# Recognition of a ribonuclease P protein by a minibinder

The target was the ribonuclease P protein component from Candidatus Uhrbacteria bacterium: MLPRRHRLHQTRDVQRVSRTGRPVAALDCIIRFAPNRLPLVRATVVAGLKVSKRSTVRNRTKRLIREVLRRHLPSIRPGVDLVITAKPSMVGKEYEDISAQIGAALHRAHLLCGFWVDIHTTHRQKSGISSPVRQNSAETSLGENSG

The starting design was a 94-residue minibinder: MSELEELYEVLSKMSKSQLKKFLEIQRKMSPEVREEIEELMKSKKSVKEIAREFIKLYEKLARLALEKLPGVTKEDVRQNAKRTIEMARKIKNQ

The two are predicted to dock like this:
Amino acid sequence: MLPRRHRLHQTRDVQRVSRTGRPVAALDCIIRFAPNRLPLVRATVVAGLKVSKRSTVRNRTKRLIREVLRRHLPSIRPGVDLVITAKPSMVGKEYEDISAQIGAALHRAHLLCGFWVDIHTTHRQKSGISSPVRQNSAETSLGENSG
Amino acid sequence: MSELEELYEVLSKMSKSQLKKFLEIQRKMSPEVREEIEELMKSKKSVKEIAREFIKLYEKLARLALEKLPGVTKEDVRQNAKRTIEMARKIKNQ
């Protein structure tokens, strides 16, 4: 779930961004954004009947996109409203794919102020033992820059 | 000079307090590398050593962005580095 202050929920605002916001295409969704004159980003996720007639499928799709946004909200430039509209092709996509395509779109639109990475991706899709989310095998470092 | 060299030059000339402030902002803006940045913030190493380690982390993340984010170009990554340098200079000048 997105934190309450980051939710774009007023119908007027969602419609304004949807009609007049700048589009940034990803493979399985369209992102529209517009200035909001606030010190924070607000976002909403849309998955209509074109995505699926089954509410469980639409809700899973929205939940995955919201989880991507929740984990990366601090990396998004404040002062914008986002409307993310899923395409039918989003159905069945996994967190990692969804995160990569949204991050890439926001990067190209110059809407990122932090790093959009998922190097601590959860292993929710694997049965059995999960790896620690924050551990990274690239912890070995050598000082090679001697100027 | 490359953007990474420029960033190193700015960070390596900060006070310890300024560098910790810079790292705190980076930690907040980049939640997926929070732990890596927190380790730098706790480090007993010198400012120059910490700056060097941050540049290594930055370079790794830039490579991952190019590798994993479809359609992201070297120019996009360069622009992100320029914004990071501007933030660092702002802190240095406080």

The site combined two helical patches on the target, one around Arg71 and Ser75 and another from Ala100 to Arg108, with a loop bearing Cys113, Phe115, Val117 and His120. In the starting model, binder residues Met29 to Glu32 met the first patch and the loop. Binder Tyr58 and Leu61 rested against target Phe115, while binder Leu69, Pro70 and Val72 covered the second patch.

All structures and binding effects described here were computed, and would need confirmation by experiment. Each variant was compared with its parent, the best design at that point.

## p.Glu32Asp/p.Leu69Met

Owing to p.Glu32Asp/p.Leu69Met, the complex was predicted to strengthen. The shorter acid at position 32 kept the salt bridge to target Arg71 and remained near the like charge of target Asp118. It exchanged a backbone hydrogen bond to target His120 for hydrogen bonds to target His72 and the Val117 backbone.

Binder Leu69 had touched target Ala100 and Ala104, whereas the flexible methionine lay along Gly103, Ala104 and His107. Binder Leu64 also gained contact with target Val117. Neither mutation could be credited separately, and both were carried forward.

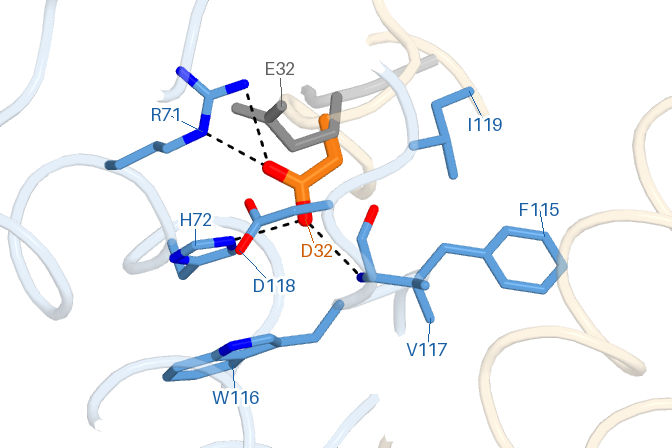
Binder mutation p.Glu32Asp, with the old side chain in gray, the new one in orange, and target residues including Arg71, His72, Val117 and Asp118 in blue. These views use one predicted model apiece and draw its polar contacts as dashes; the text follows the consensus of the predictions, so the two can differ.

## p.Leu61Ile/p.Met69Ile

As a variant of the new parent, p.Leu61Ile/p.Met69Ile was a far weaker predicted binder. Binder Leu61 had rested on target Phe115 and Ile119, and binder Met69 on the target helix around Ala104, but the variant could not be placed reliably. Both replacements preserved hydrophobicity while introducing a branch next to the backbone, suggesting a problem of shape at one position or both. The parent was retained.

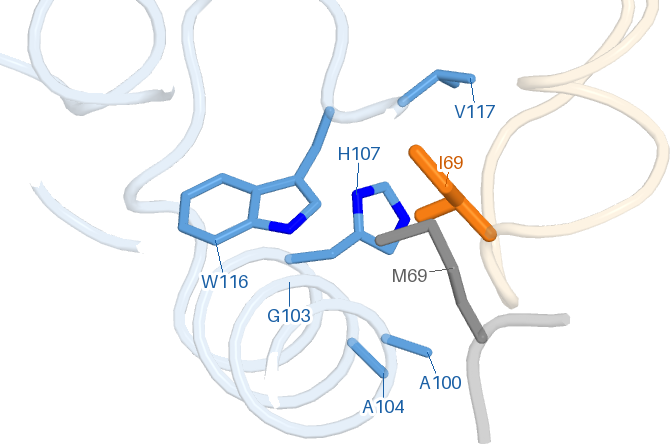
The p.Met69Ile mutation of the pair, beside target Gly103, Ala104 and His107.

## p.Met69Ile

With p.Met69Ile alone, computed binding deteriorated sharply. No dependable arrangement replaced the fit of methionine against target Gly103, Ala104 and His107. This mutation was therefore sufficient for a large loss, leaving the effect of p.Leu61Ile unknown. Since leucine had been accommodated at the start, the likely difficulty was isoleucine's branching at the β-carbon, close to the target helix. Methionine stayed.

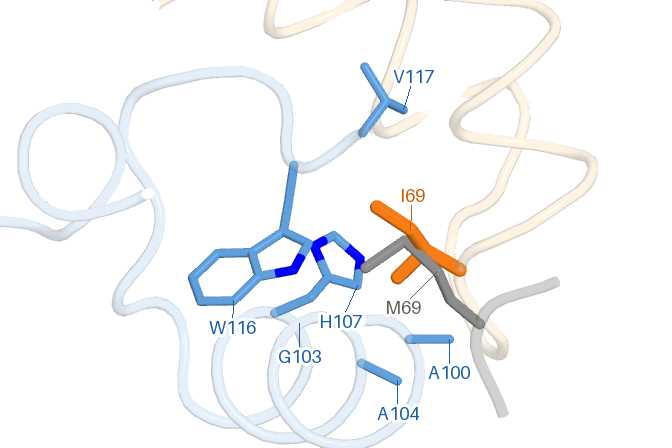
The single mutation p.Met69Ile, with target Ala104, His107, Trp116 and Val117.

## p.Tyr58Arg/p.Val72Tyr

With p.Tyr58Arg/p.Val72Tyr installed, the design was expected to be a greatly inferior binder. In the parent, Tyr58 had contacted target Phe115, and Val72 had met target Ala104 and His107. The variant's binding mode was uncertain. Replacing an aromatic partner with a charge, or crowding the helix with a large ring, could each have been responsible, and neither mutation was kept.

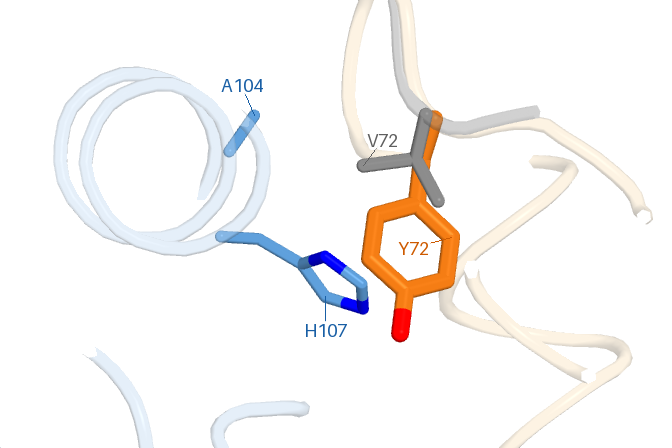
The p.Val72Tyr mutation, laid onto the parent's pose beside target Ala104 and His107.

## p.Lys28Ile

The prediction was that p.Lys28Ile left binding essentially unchanged. Lysine and isoleucine both merely grazed target Pro74, so this position on the binder's second helix probably lay too far out for its chemistry to matter much. A contact between binder Val33 and target Ile119 disappeared without evident cost. The parent remained in place.

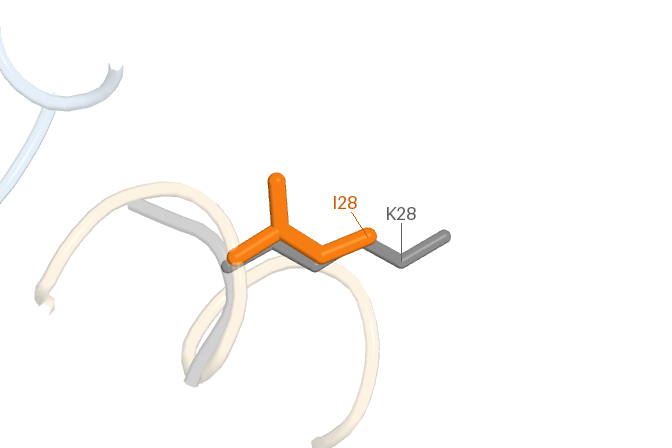
The p.Lys28Ile mutation, with no target residue near enough to be drawn.

## p.Ala65Lys

In predicted binding, the p.Ala65Lys variant was severely impaired. Ala65, on the binder's fourth helix, had only brushed target Val117, and the lysine variant gave no trustworthy complex. A long, charged side chain may have been difficult to keep solvated beside this hydrophobic part of the target. Alanine was retained.

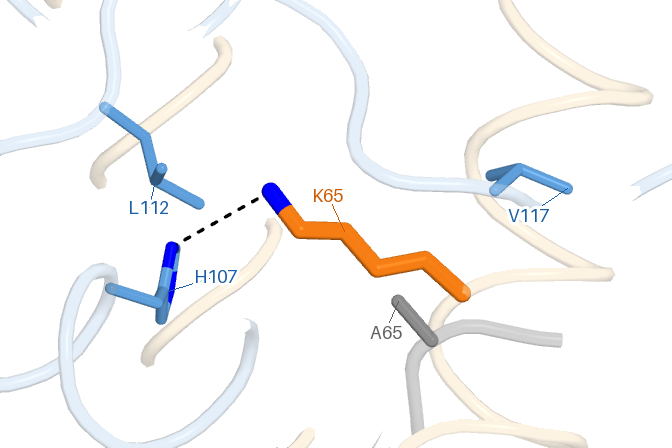
The p.Ala65Lys mutation near target His107, Leu112 and Val117.

## p.Asn80His

Owing to p.Asn80His, the modelled complex strengthened greatly. Asn80, on the binder's fifth helix, had hydrogen-bonded to target His107. Histidine nestled against target His107, Leu112, Cys113 and Phe115 and formed hydrogen bonds to the backbone of Cys113 and Gly114. Its flat ring with polar nitrogens appeared well suited to a loop offering both nonpolar surface and exposed peptide groups.

Nearby, binder Asp76 gained packing against target Arg108 and a hydrogen bond to target His110, which binder Arg83 now also touched. This variant became the parent.

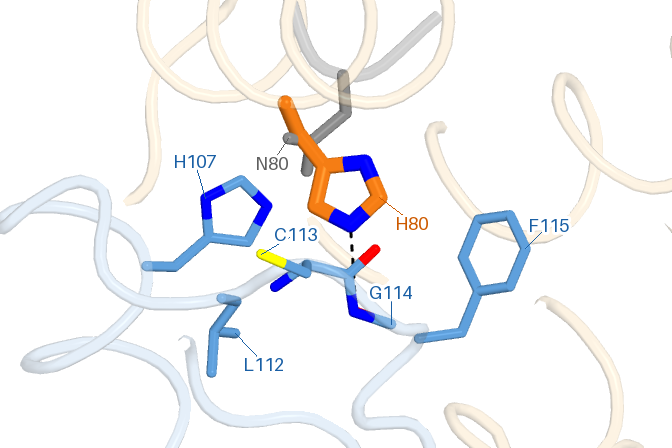
The p.Asn80His mutation among target His107, Leu112, Cys113, Gly114 and Phe115.

## p.Arg83Thr

Relative to that parent, p.Arg83Thr was computed to be about as effective a binder. Arginine had leaned on target His110 and hydrogen-bonded to the Leu112 backbone, but had also approached the positive charge of target Arg77. Threonine touched target Cys113 instead, and binder His80 lost its hydrogen bond to that residue. Relief of repulsion may have balanced the lost bonds. The mutation was not adopted.

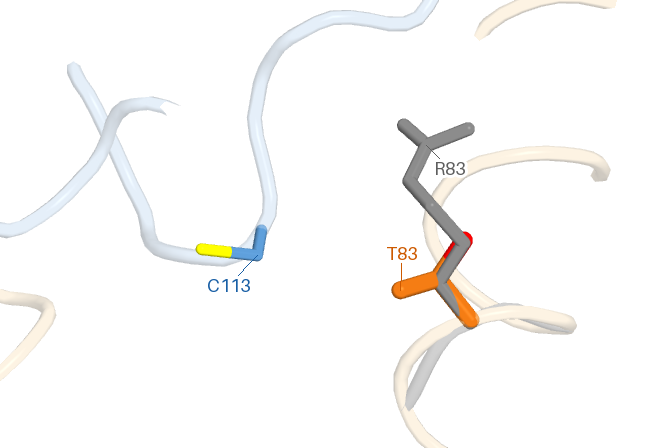
The p.Arg83Thr mutation beside target Cys113, with the parent laid onto the new pose.

## p.Val72Ser

After p.Val72Ser, predicted binding fell far below that of the parent. Valine had supplied a compact nonpolar surface to target Ala104 and His107, whereas serine yielded no convincing placement of the binder. The smaller, polar side chain presumably could not replace that packing. The earlier tyrosine variant was also consistent with a need for a compact hydrophobe, although its second mutation clouded the comparison. Valine stayed.

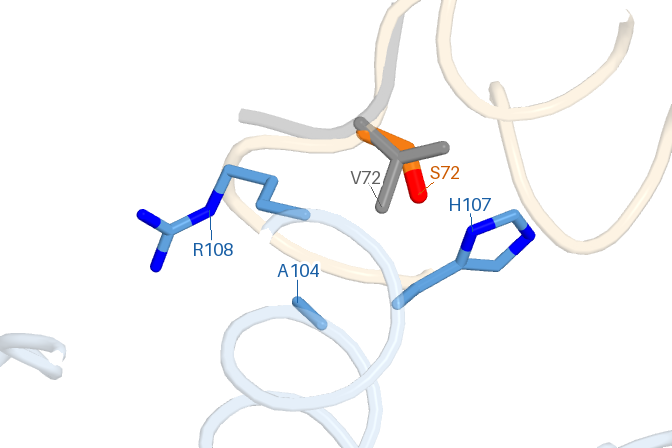
The p.Val72Ser mutation, laid onto the parent's pose near target Ala104, His107 and Arg108.

## p.Pro70Met/p.His80Tyr

Carrying p.Pro70Met/p.His80Tyr, the design was modelled as a much poorer binder. Methionine at position 70, like proline, made only glancing contact with the target helix. Tyrosine still lay against target Leu112 through Phe115, but lacked histidine's hydrogen bonds to that backbone and its packing with target His107.

The binder shifted, bringing its Pro31 against target Arg71 and its Ala62 and Ala65 against target Phe115, while its Met29 lost hold of target Ser75 and Cys113. The missing hydrogen bonds offered a plausible explanation, but the two mutations were not separated. Both were discarded.

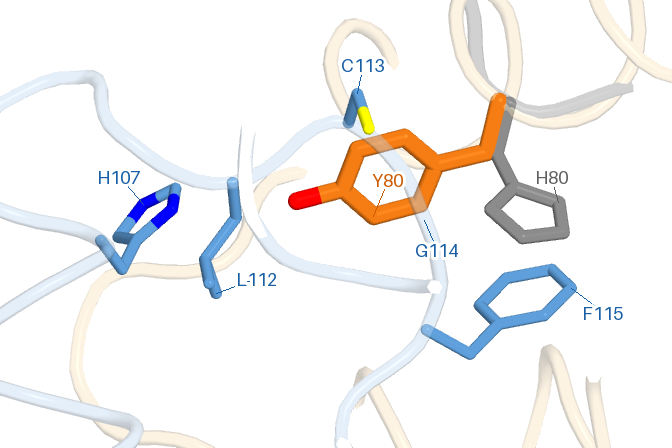
The p.His80Tyr mutation near target His107 and Leu112 through Phe115, with the parent laid onto the new pose.

## p.Ser30Ile

The calculation indicated that p.Ser30Ile weakened binding greatly. Serine had both touched target Phe115 and hydrogen-bonded to its backbone, while isoleucine scarcely reached it. As the binder moved, its Asp32 gained contacts with target Ile119 and His120 but lost the Arg71 salt bridge and His72 hydrogen bond. The bond between the backbones of binder Met29 and target Ser75 also broke. The small hydroxyl side chain probably helped hold this binder loop in register, and it was kept.

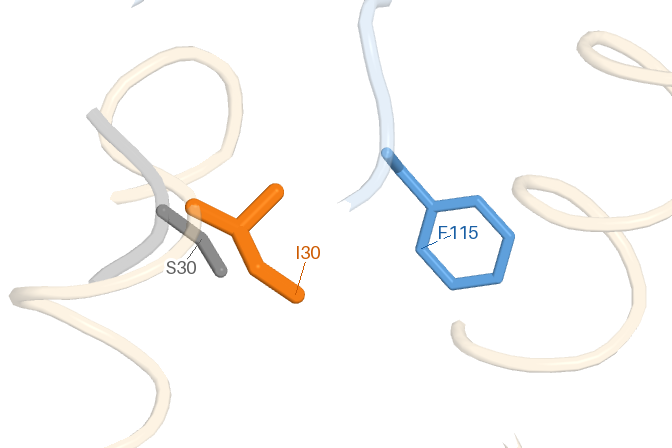
The p.Ser30Ile mutation beside target Phe115, with the parent laid onto the new pose.

## p.Ala65Leu

In terms of modelled binding, the p.Ala65Leu variant was about unchanged. Alanine had skimmed target His107 in this parent, whereas leucine pressed against both His107 and Val117. Binder Pro31 and Asp32 gained contacts with target Arg71 and His72, respectively. However, binder Met69 and Val72 lost target His107, and binder Met29 lost its bond to the backbone of target Ser75.

Contacts seemed to have been redistributed without net benefit, and the parent stood. Tolerance of leucine suggested that lysine's earlier penalty arose from charge or reach more than from bulk alone.

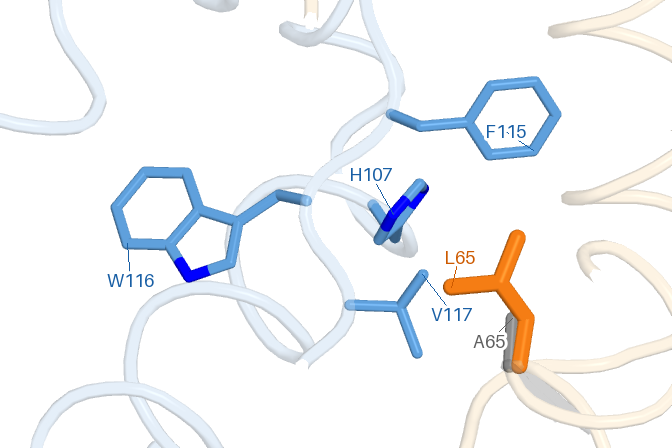
The p.Ala65Leu mutation near target His107, Phe115, Trp116 and Val117, with the parent laid onto the new pose.

## p.Pro70Ala

As a result of p.Pro70Ala, the complex was predicted to weaken drastically. Proline had only lightly touched target Ala100, Ala104 and Arg108, yet the alanine variant had no well-defined binding mode. The contacts did not explain so large a loss. Proline's restricted backbone may have shaped the binder loop presenting Met69 and Val72, and it was retained.

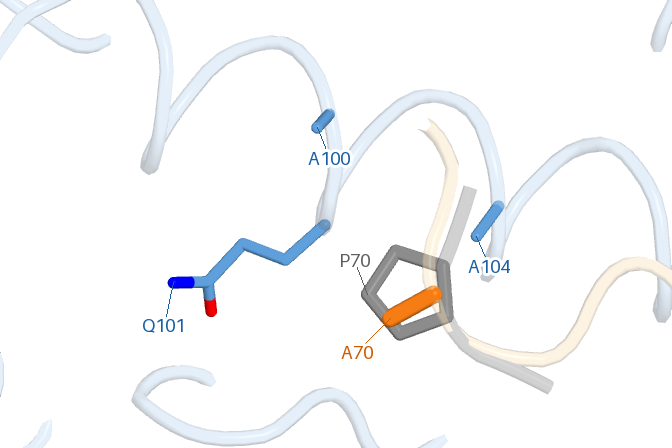
The p.Pro70Ala mutation beside target Ala100, Gln101 and Ala104.

## p.Asp32Ile

Compared with the parent, p.Asp32Ile was a far weaker binder in the prediction. Aspartate had formed a salt bridge with target Arg71 and hydrogen bonds with target His72 and the Val117 backbone. Isoleucine's side chain could offer none of these, and no reliable complex emerged. The position appeared to require polar character, so the mutation was dropped.

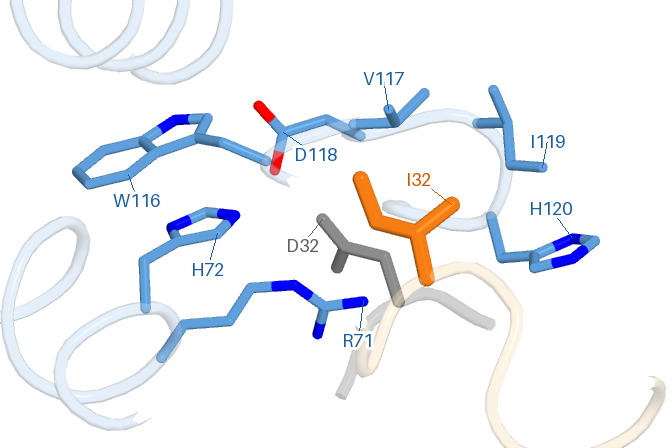
The p.Asp32Ile mutation, laid onto the parent's pose near target Arg71, His72, Val117 and Asp118.

## p.Asp32Asn

With p.Asp32Asn, predicted binding improved over the parent. Asparagine gave up the interactions with target Arg71 and His72 and hydrogen-bonded to the backbone of target Phe115 and Val117. The neutral amide removed a like-charge pairing with target Asp118, and binder Arg83 was no longer close to target Arg77.

The salt bridge was thus dispensable in the model. A similarly sized group able to donate as well as accept hydrogen bonds, without repelling the neighboring acid, probably suited this loop better. The variant became the parent.

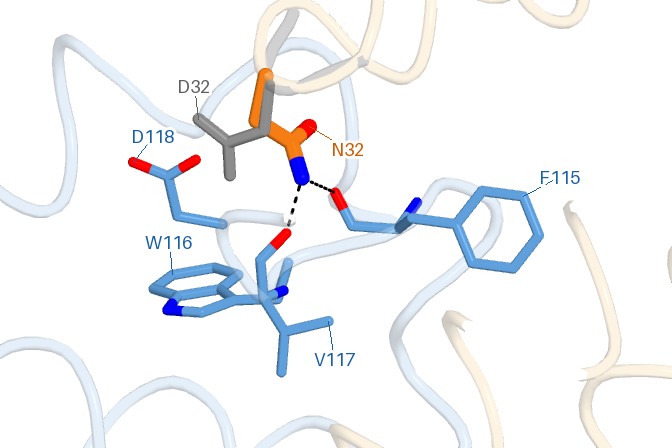
The p.Asp32Asn mutation near target Phe115 through Asp118, with the previous parent laid onto the new pose.

## p.Met29Phe

With p.Met29Phe in place, the design was expected to be an inferior binder. Phenylalanine preserved contact with target Cys113 and a hydrogen bond to target Ser75, but lost the backbone-to-backbone bond with that serine. Binder His80 lost its packing and hydrogen bond with target Cys113, and binder Leu61 parted from target Val117, although binder Asn32 gained contact with target Asp118. The rigid ring may have disturbed a junction that flexible methionine accommodated. It was not carried forward.

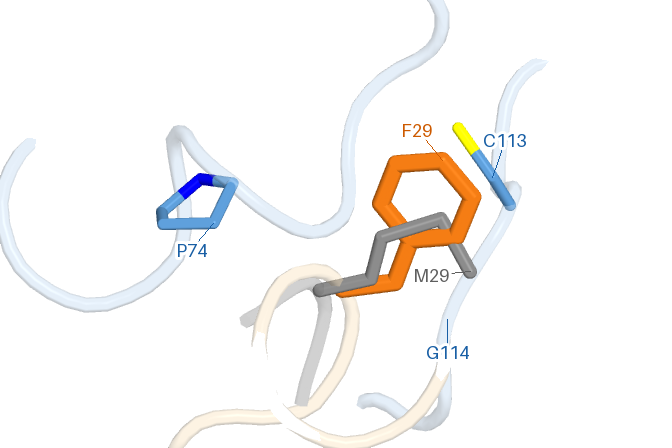
The p.Met29Phe mutation beside target Pro74, Cys113 and Gly114.

## The resulting design

The best design overall was p.Glu32Asn/p.Leu69Met/p.Asn80His relative to the start. It was predicted to bind far better than the starting design, and its interface was modelled with confidence.

Its sequence was: MSELEELYEVLSKMSKSQLKKFLEIQRKMSPNVREEIEELMKSKKSVKEIAREFIKLYEKLARLALEKMPGVTKEDVRQHAKRTIEMARKIKNQ

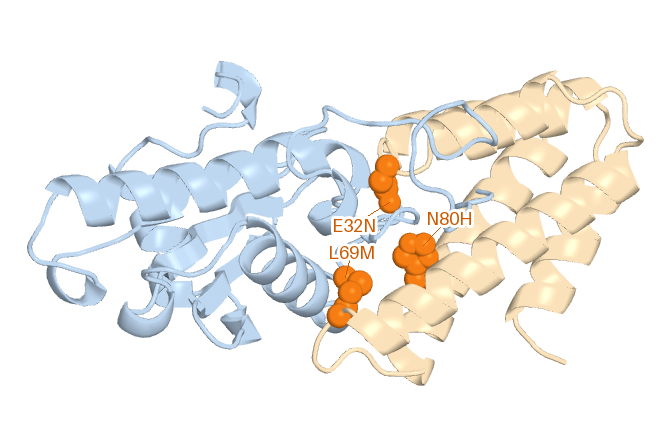
The whole final complex, with the target in pale blue, the binder in pale orange, and the side chains that differ from the start as orange spheres.

## What the target asked of a binder

The predictions favored polar groups fitted to the backbone of the target loop from Cys113 to Val117: histidine at binder position 80, serine at 30 and a neutral amide at 32. Hydrophobic packing surrounded these bonds, with binder Tyr58, Leu61 and Leu64 together covering target Phe115, Val117 and Ile119, and binder Met29 bridging target Ser75 and Cys113. Against the target helix around Ala104, the favored binder loop carried flexible methionine at 69, proline at 70 and compact, nonpolar valine at 72.

The predictions disfavored isoleucine at binder positions 30, 32 and 69, lysine at 65, alanine at 70, serine at 72 and phenylalanine at 29. Isoleucine at 28, leucine at 65 and threonine at 83 were tolerated without gain. Added hydrophobic bulk alone brought no predicted advantage, and the gains traceable to single mutations came with new hydrogen bonds to the target's backbone.